# Reading a nanobody interface with a STAS-like domain

The starting design is a 113-residue nanobody against a STAS-like domain-containing protein from Alteromonadales. It sits with CDR2 against the target's strands, CDR1 and CDR3 beside its helices, and part of the framework also touching. The structures are generated by a model and the binding effects are predicted from them, so nothing here is measured.

Target: MTKKIIKVVGWHATPKFRFKSEYEFSGEVFRDDVLVPALRENEHVHVDLTGYNRYGPSFIDEAFANIIRKGIFSPEYLEEHLSYSHEHLPRVVEQIDQKIDKARKEKSKG

Starting nanobody: EVQLVESGGGVVQPGGSLRLSCVASRITLSRRPNAWYRQTPGNQRDWLATIPSSRFAYYADSVKGRFTVSRDNAKNTVYLQMNSLRPEDTALYYCRDMRRSYWGQGTLVTVSS

Co-folded model of the target and the binder:
């Protein structure tokens, strides 16, 4: 039985922007170097976003929703194997839910 | 319309226990992460615990060891077992699923002598 908790601020204190070309602690880098490997290696991954309050929509979209758009994992896989929290700012997790849901709906129209 | 209804709140003495329930309609809770939050006046809702569709559970440090989240798939219900309650646990308690538009009205827990 394997689970992993990823503390985003443990990776970097001020993650931002979408692409690696913009910033080395961007959504693309978090997805490719941290989140996706963890999802491949563990039965469940929980992303703890606590400790930072300025996650931008581009970071969130690239890190989480583009997993679906790029076909890395299915929406059903993420529903079963991924969760996330922010101890003090429910709006952060609401944004993640919204971005994933939008990507899921785009795929179902497909 | 999806609805989440919290229940089981009440008044309890310090050191006591309560079990909260969250019943869903028009959505199956076993297919997605469910979470418990609480709110005191003037503050944002604080995350307490998450139970994903798998068998794992995650907790905020402030409640770890005292609170346990569980799910009964046959009843489409998520529970929060709260033990060793303290006055600072007094709050309005909410459940949530991945459909974030569904915050219920909450259930009030008051811990006082």

Numbering runs sequentially along each chain, with no antibody scheme. Target residues are always marked as such; all others are the nanobody's. Each step makes one mutation in the baseline, meaning the best design so far.

## CDR1 and CDR2

Step 1. P33D, compared with the starting design, produces much looser predicted binding. P33 only grazes target E79, L82 and S83. The variant cannot be placed reliably, so its contacts are unknown. A negative charge near target E79 may be unwelcome, or the loop may need proline's rigidity.

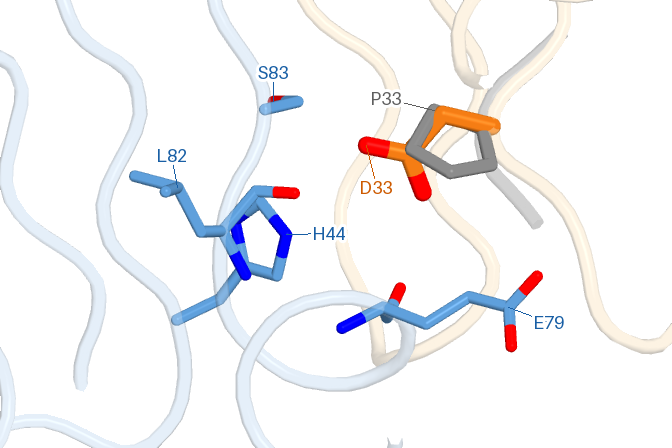
P33D, with the variant laid onto the earlier pose, showing the old side chain in gray, the new one in orange and target H44, E79, L82 and S83 in blue. In every panel, a dashed line is a polar contact in that particular model; a bond that most other predictions lack is treated as absent in the text.

Step 2. If R55G is introduced, binding is expected to weaken. R55 rests against target M1 and forms a salt bridge with target E43. Glycine holds neither, and neighboring F56 loses its packing against target T2, E43 and H44. The cost may therefore include a floppier loop.

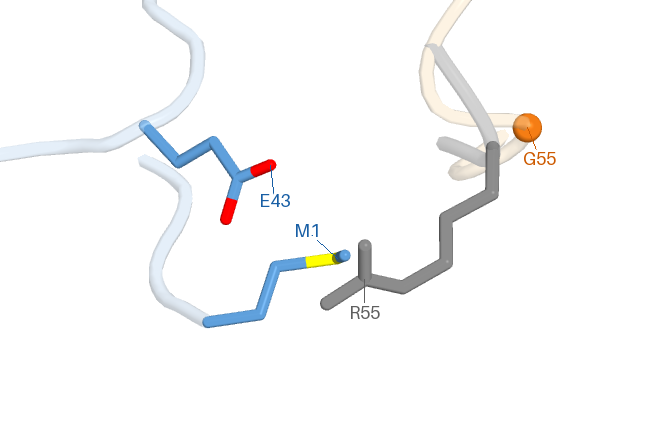
R55G beside target M1 and E43.

Step 3. In the P52T variant, predicted recognition of the target is better. Both side chains lie against target H44. Elsewhere, Q44 gains packing against target P90, while R55 loses its salt bridge and F56 leaves target T2. Threonine may let the nanobody settle differently, though the local contact does not explain the gain. P52T joins the baseline.

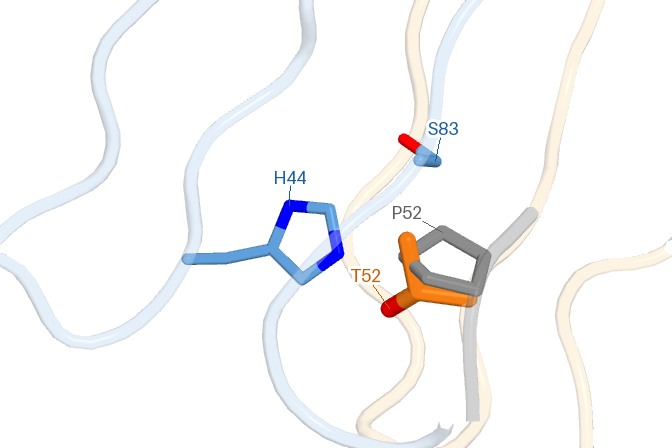
P52T beside target H44 and S83.

Step 4. Introduced into the baseline, Y58F produces a loss in predicted binding. Phenylalanine keeps the ring contacts with target K3, I5, H44 and H46, but lacks the hydroxyl that hydrogen-bonds to target H44. R32 and S53 gain polar contacts while R99 and R100 lose some. The hydroxyl plausibly helps set the pose, and Y58 stays.

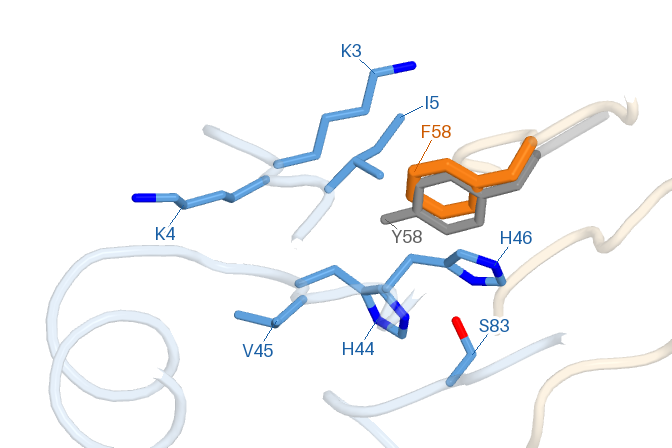
Y58F among target K3, I5, H44 and H46.

## CDR3 along the target's helices

Step 5. S101G, compared with the baseline, produces roughly equivalent predicted binding. The serine's hydrogen bond to target D97 disappears, and R32 trades packing for a salt bridge with target E79. Either that hydrogen bond is worth little or the trade compensates. The baseline keeps serine.

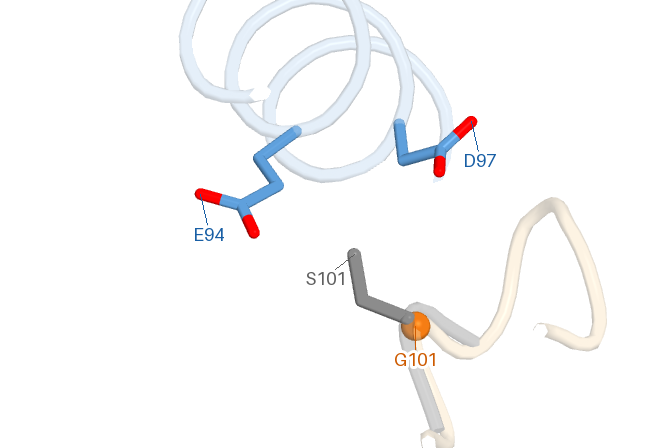
S101G near target E94 and D97.

Step 6. With R96S introduced, binding is predicted to weaken sharply. R96 forms a salt bridge with target D97, whereas the short serine makes no lasting contact. R99 also loses its hold on target L78, E79 and L82. This suggests that the charge pair both attracts the target and positions the rest of CDR3.

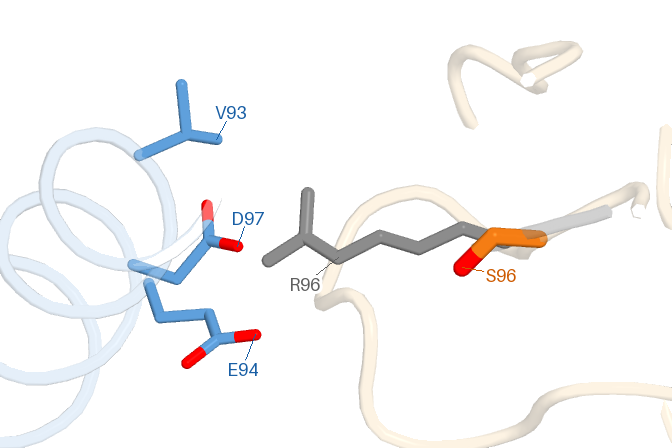
R96S near target V93, E94 and D97.

Step 7. In the R99N variant, modelled recognition is poorer. R99 hydrogen-bonds to the backbone of target L78 and L82 and to target Y84, and lies against target E79 and Y84. Asparagine retains only the bond from its own backbone to target D97. It appears too short to reach the other partners.

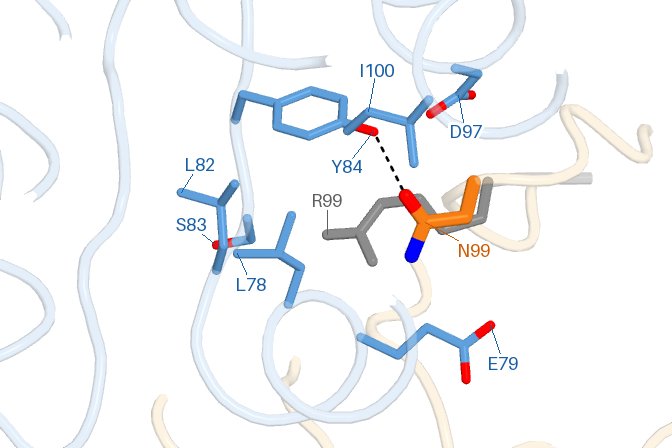
R99N with target L78, E79, L82, Y84 and D97.

## The loops near target E79 and E80

Step 8. Made in the baseline, R31Y produces a loss in computed binding. Arginine and tyrosine both merely brush target E79, so the contacts do not explain this result. Removing a positive charge near an acidic patch is one possible cause.

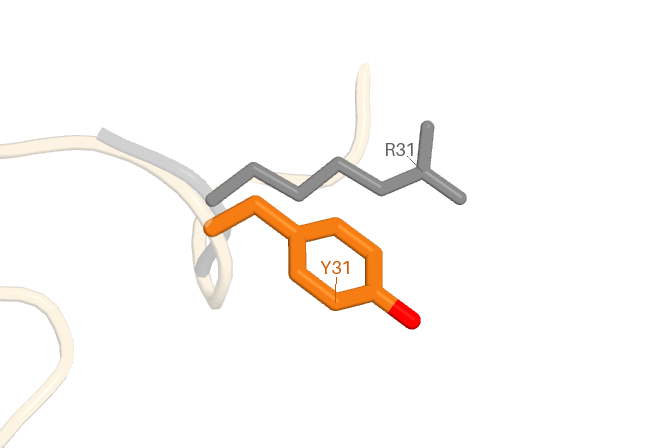
R31Y, with no target residue close enough to be drawn.

Step 9. T52K, set against the baseline, produces far looser predicted binding. Lysine still touches target H44 and adds packing and a salt bridge with target E80, and R55 regains its bridge to target E43. However, Q44 leaves target P90, and R99 loses its bonds to the target backbone and comes near the positive target R104. The long side chain seems to buy a local charge pair by disturbing the wider fit. T52 stays.

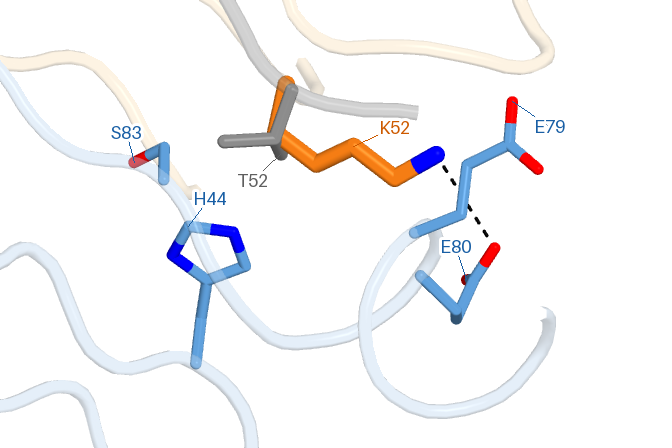
T52K beside target H44, E79, E80 and S83.

## CDR3 positions 99 to 101

Step 10. If R99Y is introduced, binding is predicted to improve greatly. Tyrosine preserves the hydrogen bonds to the backbone of target L78 and L82, the main-chain bond to target D97, and the packing against target E79 and Y84. It gives up the hydrogen bond to target Y84 but adds packing against target L78 and I100.

Its neighbors also close in: M98 on target S83, R100 on target R104, and S101 on target D97. A rigid ring with a polar tip probably suits this site because it can cover hydrophobic side chains while satisfying backbone groups. The baseline now carries P52T and R99Y.

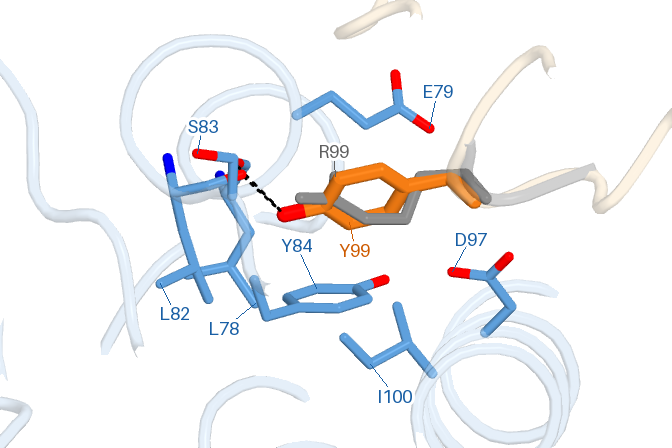
R99Y with target L78, E79, L82, Y84, D97 and I100.

Step 11. In the R100P variant, predicted recognition is much poorer. R100 forms a salt bridge with target E79 and lies against target R104 despite their like charges. Proline only skims target D101. R32 and M98 lose packing, and Y99 loses its bond to the backbone of target L78. Beyond removing the charge, proline's restricted backbone may distort the loop.

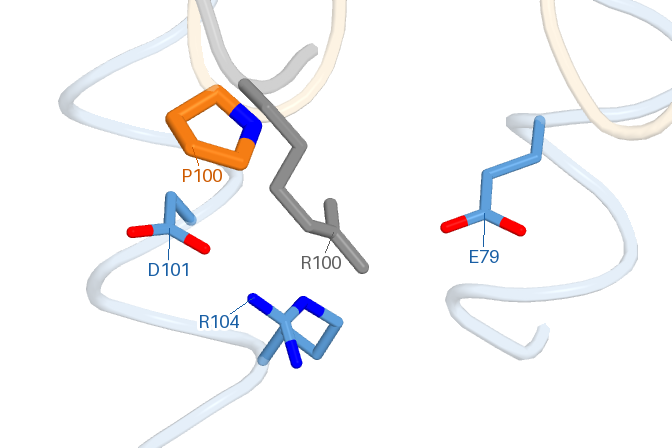
R100P near target E79, D101 and R104.

Step 12. Introduced into the baseline, S101I produces a loss in modelled binding. Serine both touches and hydrogen-bonds to target D97, while isoleucine finds no stable partner. R31 and Y99 gain polar contacts with target E79, but Y99 lets go of target L78 and M98 of target S83. Since glycine is tolerated in the earlier baseline, branched bulk may matter more here than the missing hydroxyl.

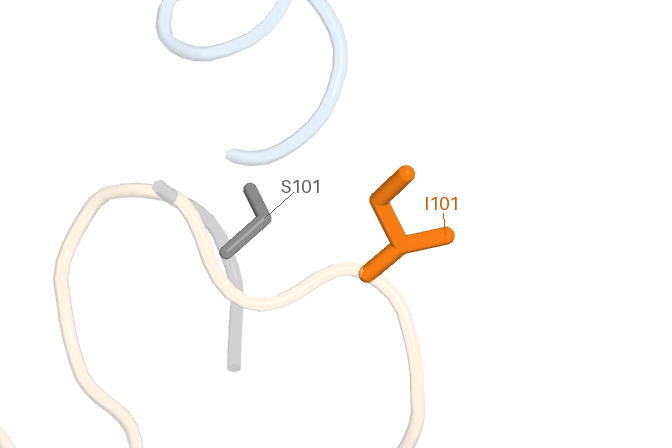
S101I, with the old binder laid onto the new pose and no target residue close enough to be drawn.

Step 13. R100K, compared with the baseline, produces looser predicted binding. Lysine keeps the charge but holds neither target E79 nor target R104. Again Y99 loses target L78 and M98 loses target S83. Charge alone appears insufficient, perhaps because arginine's flat guanidinium group offers more reach and more ways to hydrogen-bond.

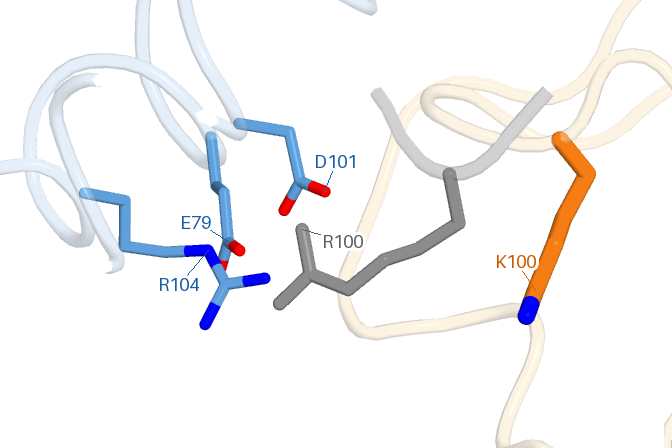
R100K near target E79, D101 and R104.

Step 14. If R100Y is introduced, binding is expected to weaken. Tyrosine keeps the packing against target R104 and removes the like-charge pairing, but cannot form the salt bridge with target E79. M98 and S101 also lose packing. Relieving the repulsion apparently does not repay these losses.

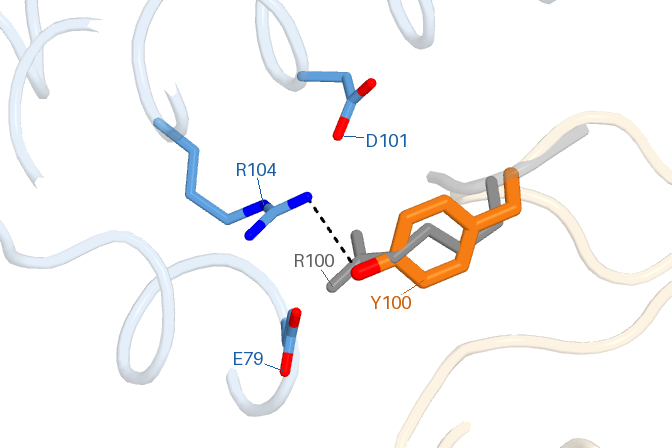
R100Y near target E79, D101 and R104.

Step 15. In the R100S variant, computed recognition is poorer. Serine keeps none of arginine's contacts, and Y99 gains packing against target D97 while losing its hold on target L78 and L82. Taken together, the replacements suggest that R100 both bridges to target E79 and helps seat its neighbors. It stays in the baseline.

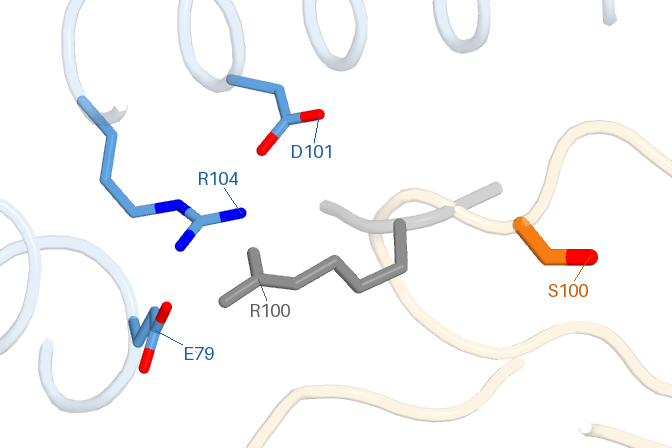
R100S near target E79, D101 and R104.

## CDR2 at the target's N-terminal strand

Step 16. Introduced into the baseline, F56Y produces essentially no net change in predicted binding. Either ring lies against target K3, E43 and H44. Tyrosine adds a hydrogen bond to target E43 and loses contact with target M1, which may be an even exchange. F56 is kept.

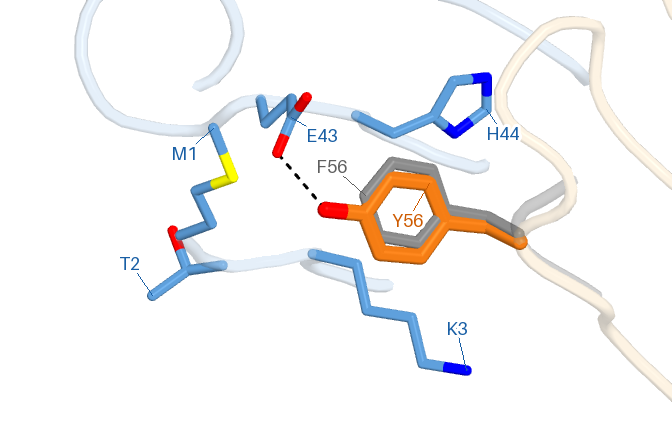
F56Y among target M1, T2, K3, E43 and H44.

## The whole interface

The best design carries P52T and R99Y. It is predicted to bind far better than the start, and its interface is modelled with confidence.

Final nanobody: EVQLVESGGGVVQPGGSLRLSCVASRITLSRRPNAWYRQTPGNQRDWLATITSSRFAYYADSVKGRFTVSRDNAKNTVYLQMNSLRPEDTALYYCRDMYRSYWGQGTLVTVSS

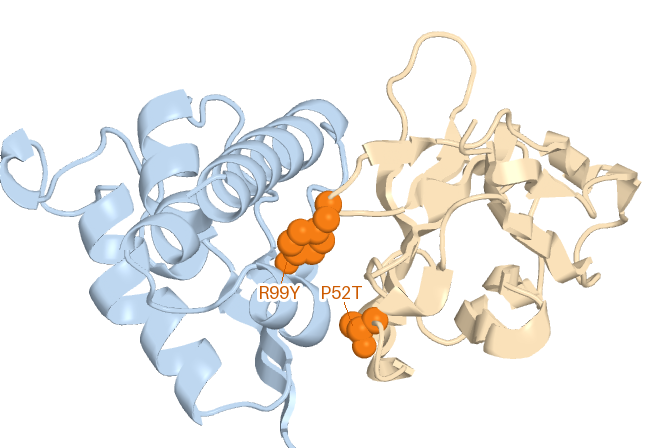
The final complex, with the target in pale blue, the nanobody in pale orange and the side chains from P52T and R99Y as orange spheres.

Against the target's helices, the predictions favor tyrosine at 99, combining hydrophobic packing with hydrogen bonds to the backbone of target L78 and L82. They favor arginines at 96 and 100, paired with target D97 and E79 respectively, and a small residue at 101.

Against the strands, they favor threonine at 52, either phenylalanine or tyrosine at 56, and tyrosine at 58 with its hydroxyl on target H44. Keeping R31, P33 and R55 is also favored over the replacements tried, despite their sparse contacts. Framework residues Q44, D46, W47, A60 and W103 meet the target between S85 and E94, but their preferences are untested.

The predictions argue most strongly against aspartate at 33, lysine at 52, serine at 96 and proline at 100. Even conservative swaps such as Y58F and R100K carry a predicted cost, so judge each new contact by what happens to the rest of the interface.